Substitutions in a nanobody directed at a bacterial cupin

The target was a bacterial cupin type-2 domain-containing protein.

Target sequence: MVNDPRIKIERWGSGSNEPLSEAALVKLLERQGYRCTRYTYPAGTYFPEHSHDVDKVDAVLKGRFKISLYGESVILMAGDYIYIPAKTTHSAEVIGNESVVSIDAVK

Starting nanobody, numbered sequentially rather than by an antibody scheme: QVQLQESGGGLVQAGGSLRLSCAASGTIGRIDNMGWYRQAPGKEREFVAAITDSGRTNYADSVKGRFTISRDNAKNTVYLQMNSLKPEDTAVYYCAVLIYDRGTQHFELYWGQGTQVTVSS

A model of the two together, with the target as the first chain:
């Protein structure tokens, strides 16, 4: 359970009959105004604390991706996506031995 | 421009040891992660070990207790000490580094060309 109300995580399938796919998730995010880029991060990858000048979404297609912000950590798995407002300090880490496939969406 | 050069591969008998090195050069900012991966013929590239800029290490289960990753931040070099080598460790070993790209405001992953390790029985 996430304690900070500023943390906004959504899950694919909560209101849709469409199965999870890269194309479906990208379409959802593009309809919200985001530009999407696909990334693959191998096991062992750690992203130190950083921020971006634009609003972004990290959406996971495969693997376990830990995002830390506002003093909390959350683990995203396939179908999870998190909204990260501009100038929000966060870090990330690939958890386990599998690669993470992620959609990086920016406005 | 970032260039990665692996060295230290070769042929070794089972039970033996090798030390791999990977030096990063070029116009480099701070290197955040450094790591080793390997790929045997016909298989997917797999994780071996990684080390953060603060020195925290992580290892694949198959190599724990036998391999040790370390880094020298002054030399932008990562090392892999491989002990108690087995024929199953035979692979091309690749280093990888994670570097922040100011232009994209994104971390970029760079890969080396690989060095062959062959463990004979």
């Amino acid at each position: 359970m996430v304690n900070d109300p500023r943390i906004k995580i959504e899950r694919w399938g909560s209101g849709s009959n469409e199965p999870l796919s890269e194309a479906a998730l990208v379409k959802l995010l593009e309809r919200q105004g985001y530009r999407c880029t696909r990334y693959t991060y191998p096991a062992g990858t750690y992203f130190p604390e950083h921020s971006h000048d634009v609003d972004k979404v990290d959406a996971v297609l495969k693997g376990r991706f830990k995002i830390s912000l506002y003093g909390e950590s959350v683990i995203l798995m396939a179908g999870d996506y998190i909204y990260i407002p501009a100038k929000t300090t966060h870090s990330a880490e690939v958890i386990g031995n599998e690669s993470v496939v992620s959609i990086d969406a920016v406005k | 421009q970032v260039q990665l050069q692996e060295s230290g591969g070769g042929l070794v008998q089972a039970g033996g040891s090798l030390r791999l090195s990977c030096a990063a050069s070029g116009t480099i900012g701070r290197i955040d992660n450094m790591g080793w991966y390997r790929q045997a013929p016909g298989k997917e590239r797999e994780f071996v070990a990684a080390i953060t800029d603060s020195g925290r290490t992580n290892y694949a289960d198959s190599v724990k207790g036998r391999f040790t990753i370390s880094r020298d931040n002054a030399k932008n070099t990562v090392y892999l000490q491989m002990n108690s080598l087995k024929p199953e460790d035979t692979a091309v070993y690749y280093c990888a580094v994670l570097i922040y790209d100011r232009g994209t405001q994104h971390f970029e992953l760079y890969w080396g060309q690989g060095t062959q390790v062959t463990v004979s029985s």

All structures and binding outcomes described here were computed by prediction, not measured.

1. L109A shortened the binder's Leu109, which lay in CDR3 against target Pro42. Predicted binding moved sharply downward. No reliable pose emerged, suggesting that a methyl group could not replace leucine's hydrophobic contact with the proline ring.

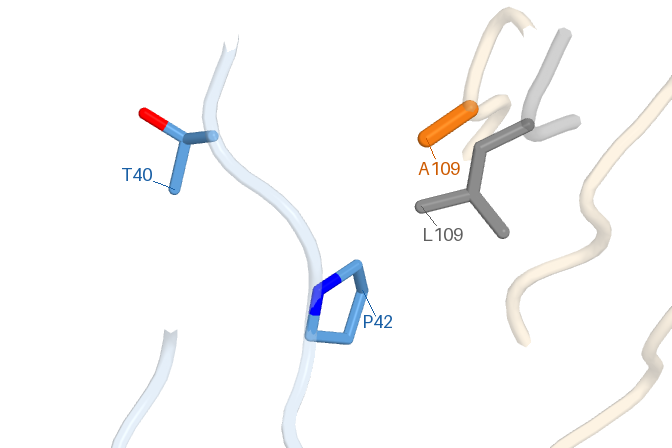
L109A beside target Thr40 and Pro42, with the old side chain gray, the new one orange and target residues blue. The close-ups each come from a single predicted structure, whose polar contacts are dashed; the description keeps to bonds found in a majority of the models.

2. D32H replaced the CDR1 aspartate that rested on target Pro48. The verdict was essentially unchanged predicted binding, and the starting design remained the baseline. Histidine touched the same proline, so this contact apparently did not need a negative charge.

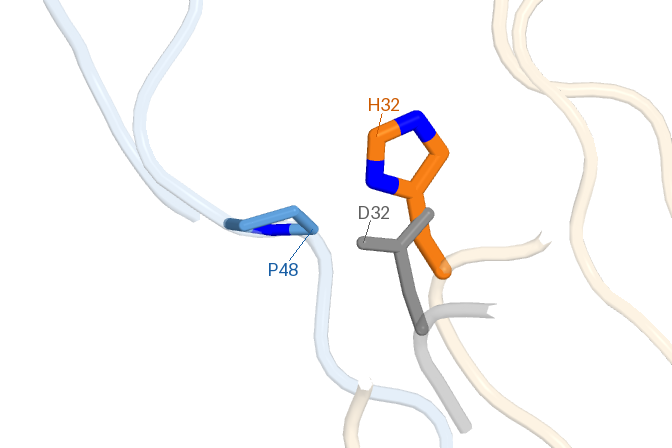
D32H beside target Pro48.

3. D32Y set a larger aromatic ring at the same site by target Pro48. The modelled interaction was preserved, and the substitution was not kept. Tyrosine maintained the contact, although binder Gln105 lost its hydrogen bonds to target His52 and Asp53. Position 32 seemed tolerant of quite different side chains.

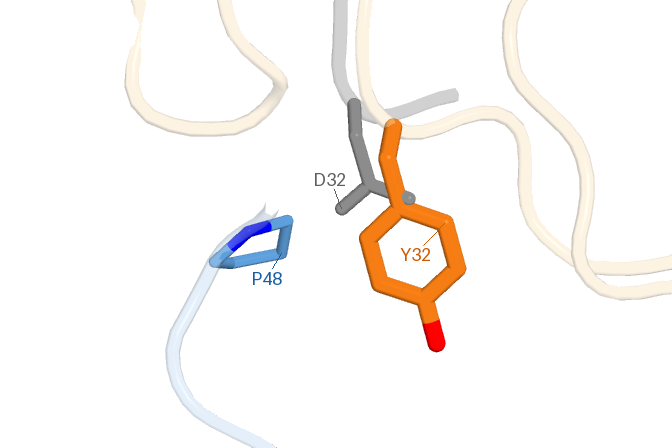
D32Y beside target Pro48.

4. F107W enlarged the CDR3 phenylalanine that nestled against target Phe47, Pro48 and His50. Engagement was predicted to be impaired. Tryptophan reached all three residues, but binder Ala50 and Leu98 lost contact with target Gly44 and Thr45, respectively. The bulkier ring may have shifted the neighboring surfaces.

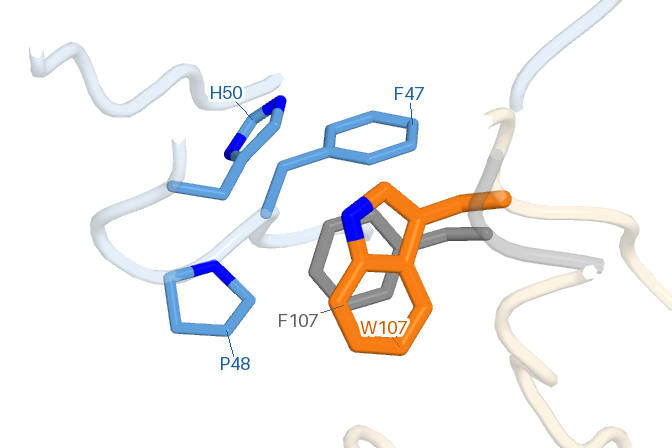
F107W with target Phe47, Pro48 and His50.

5. F107L exchanged that phenylalanine for an aliphatic side chain facing the same three target rings. The prediction was, in short, much worse. The mutant could not be placed with confidence, implying that hydrophobicity alone was insufficient here.

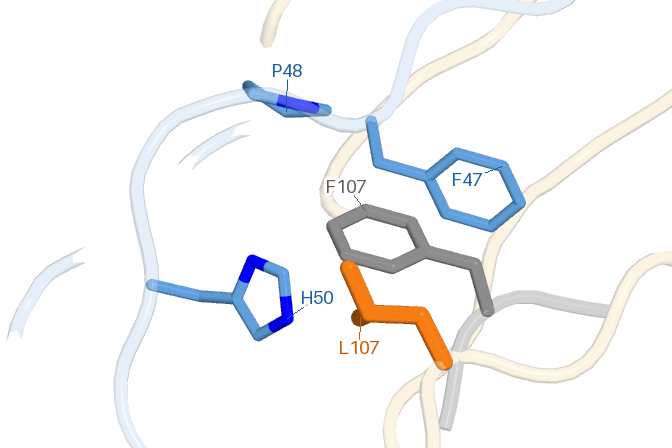
F107L with target Phe47, Pro48 and His50.

6. F107I put isoleucine, which branches close to the backbone, in place of the same ring. Predicted binding fell steeply, again without a dependable pose. Like leucine, isoleucine lacks the flat face that probably suited phenylalanine to this patch.

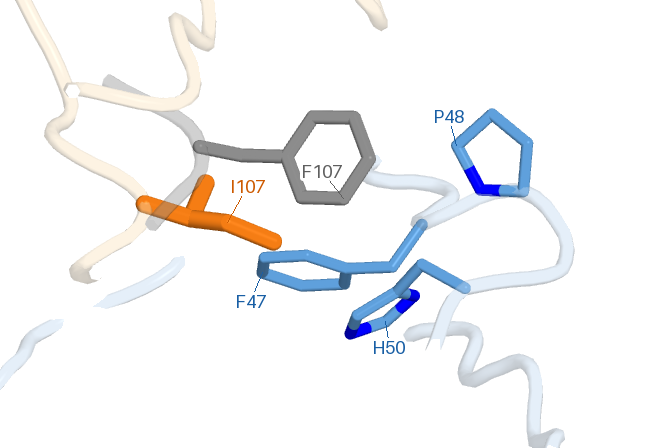
F107I with target Phe47, Pro48 and His50.

7. N58D introduced a negative charge at the binder's Asn58, a CDR2 residue that only grazed target Gly44. The verdict was greatly reduced predicted binding, with no credible pose. So marginal a contact did not explain the loss, though a carboxylate might be unwelcome near the loop's backbone carbonyls.

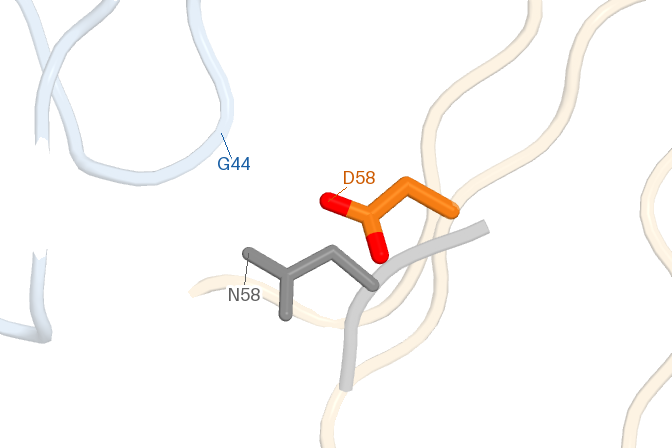
N58D near target Gly44.

8. N33D made the same exchange in CDR1, where binder Asn33 hydrogen-bonded to the backbone of target Gly44 and Tyr46 and leaned on the latter. The modelled interaction held about level, and the baseline stood. Aspartate retained both Tyr46 contacts but lost the Gly44 bond, plausibly because it cannot donate a hydrogen bond. Binder Ala50 also left Gly44, while binder Tyr100 gained a possibly compensating bond to the backbone of target Ser51.

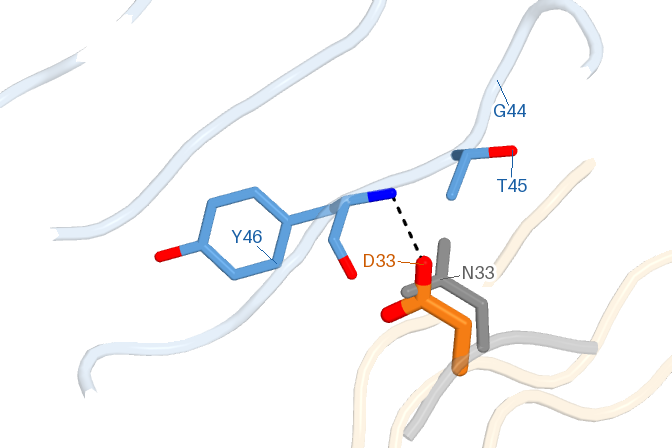
N33D with target Gly44, Thr45 and Tyr46.

9. L98E placed a charge in CDR3 where binder Leu98 covered target Thr45 and Phe47. Engagement was expected to suffer. Glutamate kept only the Phe47 contact. Binder Gln105 gained contact with target Val54 but lost its bond to Asp53, and binder Asn33 and Ala50 both disengaged from target Gly44. A carboxylate probably suited this largely nonpolar site poorly.

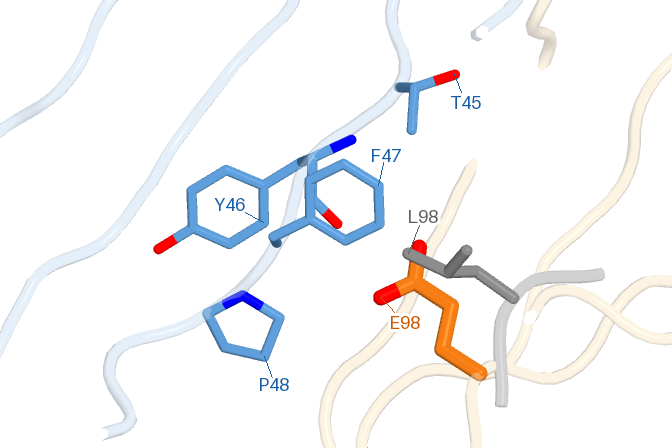
L98E with target Thr45, Tyr46, Phe47 and Pro48.

10. L109G removed the binder side chain lying on target Pro42 altogether. The computed result was far worse, and no trustworthy pose was found. Together with alanine, glycine suggested that this position needed nonpolar bulk, although added backbone flexibility may also have contributed.

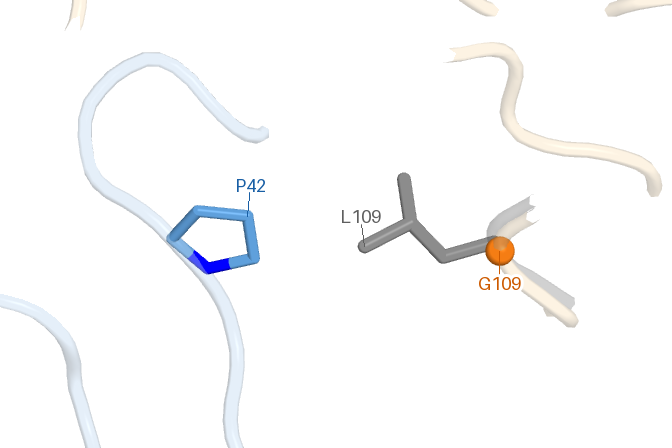
L109G beside target Pro42.

11. F107T substituted a small polar residue for the binder ring contacting target Phe47, Pro48 and His50. Predicted binding declined. Threonine reached only Phe47; binder Arg56 came to rest on target Tyr46, while binder Asn33 and Ala50 lost their hold on Gly44. Poorer coverage of the patch was a likely cause, but the contacts did not explain why threonine fared less badly than leucine or isoleucine.

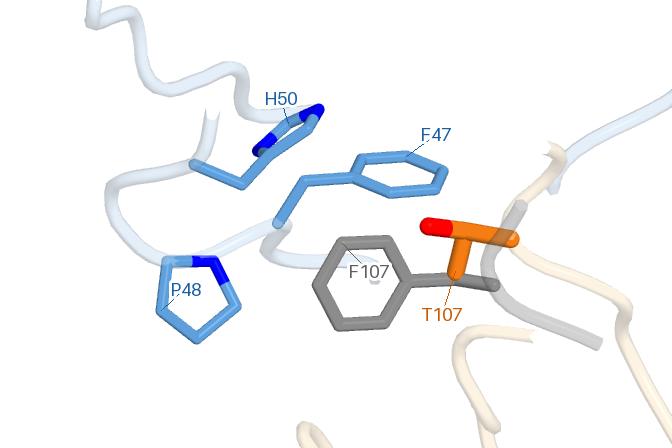
F107T with target Phe47, Pro48 and His50.

12. T52R lengthened the binder's Thr52, which sat in CDR2 against target Tyr46, and gave it a positive charge. The verdict was improved predicted binding, and this mutant became the baseline. Arginine still lay on Tyr46 and also formed a salt bridge with target Glu93, on a nearby strand. That pairing presumably outweighed the loss of binder Asn33's bond to the Tyr46 backbone and of Ala50's contact with target Gly44.

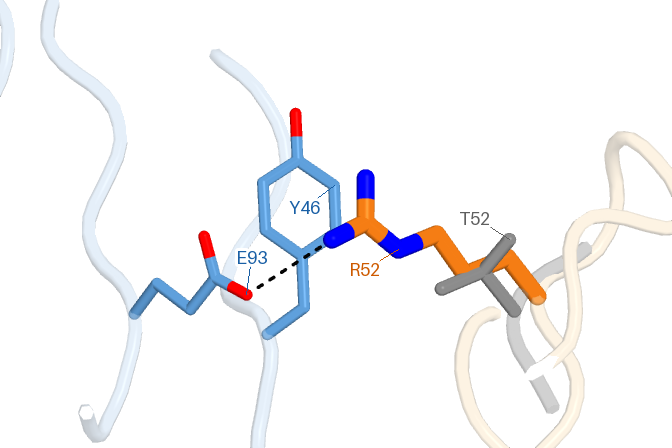
T52R with target Tyr46 and Glu93.

13. H106P, made on the T52R baseline, replaced the CDR3 histidine that contacted target Tyr39. The modelled interaction was severely weakened. Proline still touched Tyr39, and binder Asn33 regained its Tyr46 bond, but binder Gln105 lost its packing and hydrogen bond with target His52 and its bond to the Asp53 backbone. Proline's rigid ring may have distorted this stretch of CDR3.

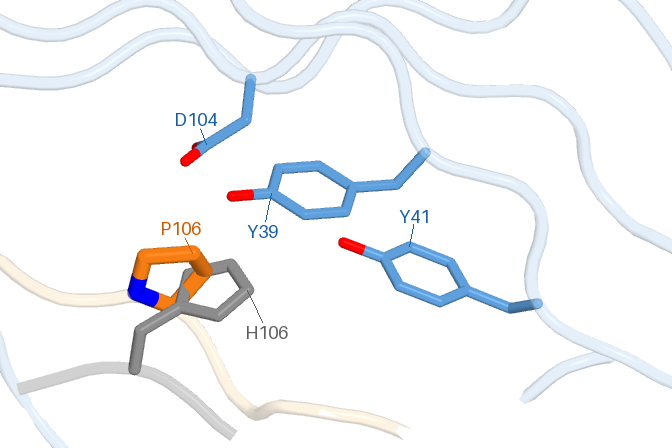
H106P with target Tyr39, Tyr41 and Asp104.

14. L98V shortened binder Leu98, which in this baseline contacted only target Phe47. Engagement was predicted to be poorer. Valine kept that contact, so no lost partner accounted for the result. Taken with glutamate, it suggested that both leucine's reach and its nonpolar character mattered.

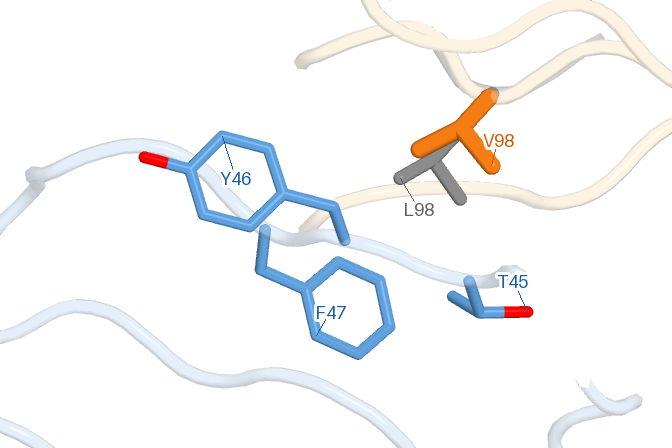
L98V with target Thr45, Tyr46 and Phe47.

15. N33Q added one methylene to binder Asn33, which now bonded to the backbone of target Gly44 and packed against Tyr46. In a word, the prediction was better, and N33Q joined T52R in the baseline. Glutamine gave up the packing but hydrogen-bonded to the backbone of both residues. Its longer arm probably let the amide recover the bond lost with T52R.

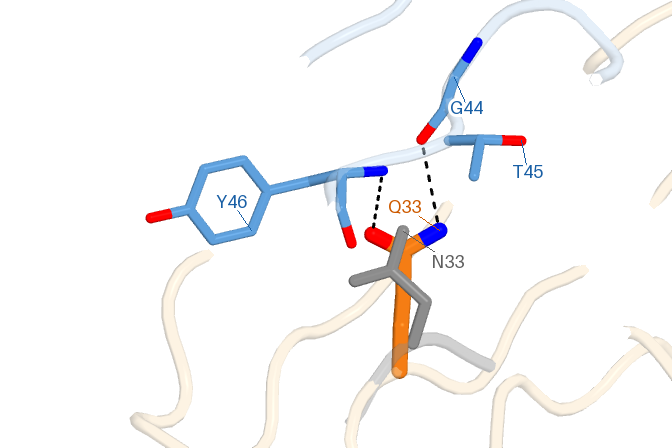
N33Q with target Gly44, Thr45 and Tyr46.

16. H106P was introduced into this double mutant, where binder His106 both touched target Tyr39 and hydrogen-bonded to Asp104. Predicted binding dropped sharply. Proline lost both contacts and settled against target His52, while binder Gln105 traded its bonds to His52 and Asp53 for packing and a hydrogen bond with Tyr39. A distorted loop again seemed likely, since losing those Gln105 bonds had by itself cost little in D32Y.

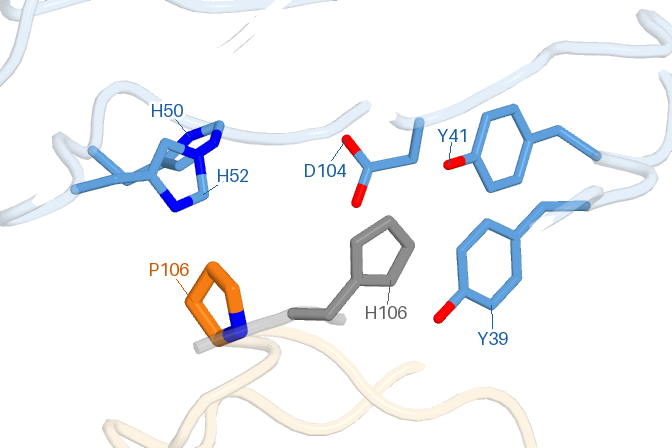
H106P with target Tyr39, Tyr41, His50, His52 and Asp104.

The best design carried T52R and N33Q. It was predicted to bind far better than the starting nanobody, although confidence in its modelled interface was only moderate.

Final sequence: QVQLQESGGGLVQAGGSLRLSCAASGTIGRIDQMGWYRQAPGKEREFVAAIRDSGRTNYADSVKGRFTISRDNAKNTVYLQMNSLKPEDTAVYYCAVLIYDRGTQHFELYWGQGTQVTVSS

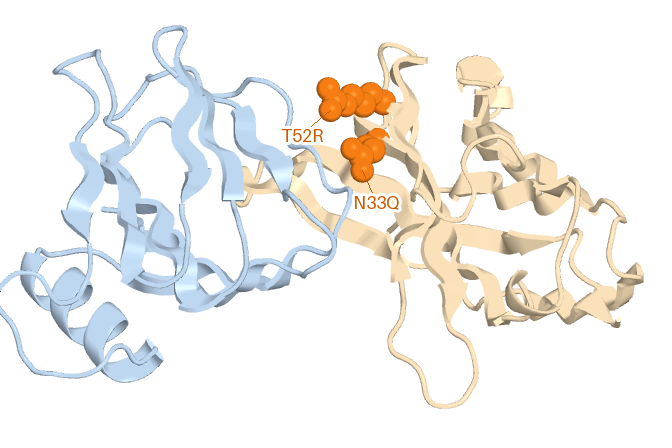
The final complex, with the target pale blue, the binder pale orange and side chains that differ from the start as orange spheres.

The predictions favored a binder that gripped the target loop from Pro42 to Asp53 with closely fitted nonpolar side chains: leucine at 109 on Pro42, leucine at 98 on Thr45 and Phe47, and phenylalanine at 107 across Phe47, Pro48 and His50. The binder's framework residues Tyr37, Phe47 and Trp111 contacted target Pro42 to Gly44 but were never varied, nor was binder Gln105, beside target His52 and Asp53.

Around this core, the predictions favored polar residues with enough reach: arginine at 52 to pair with target Glu93, glutamine at 33 to bond to the Gly44 and Tyr46 backbone, and histidine at 106 against Tyr39 and Asp104. Position 32 accepted aspartate, histidine or tyrosine alike. The predictions disfavored shortening either leucine, placing an acid at 58 or 98, putting proline at 106, and exchanging Phe107 for any of the larger or smaller residues tried.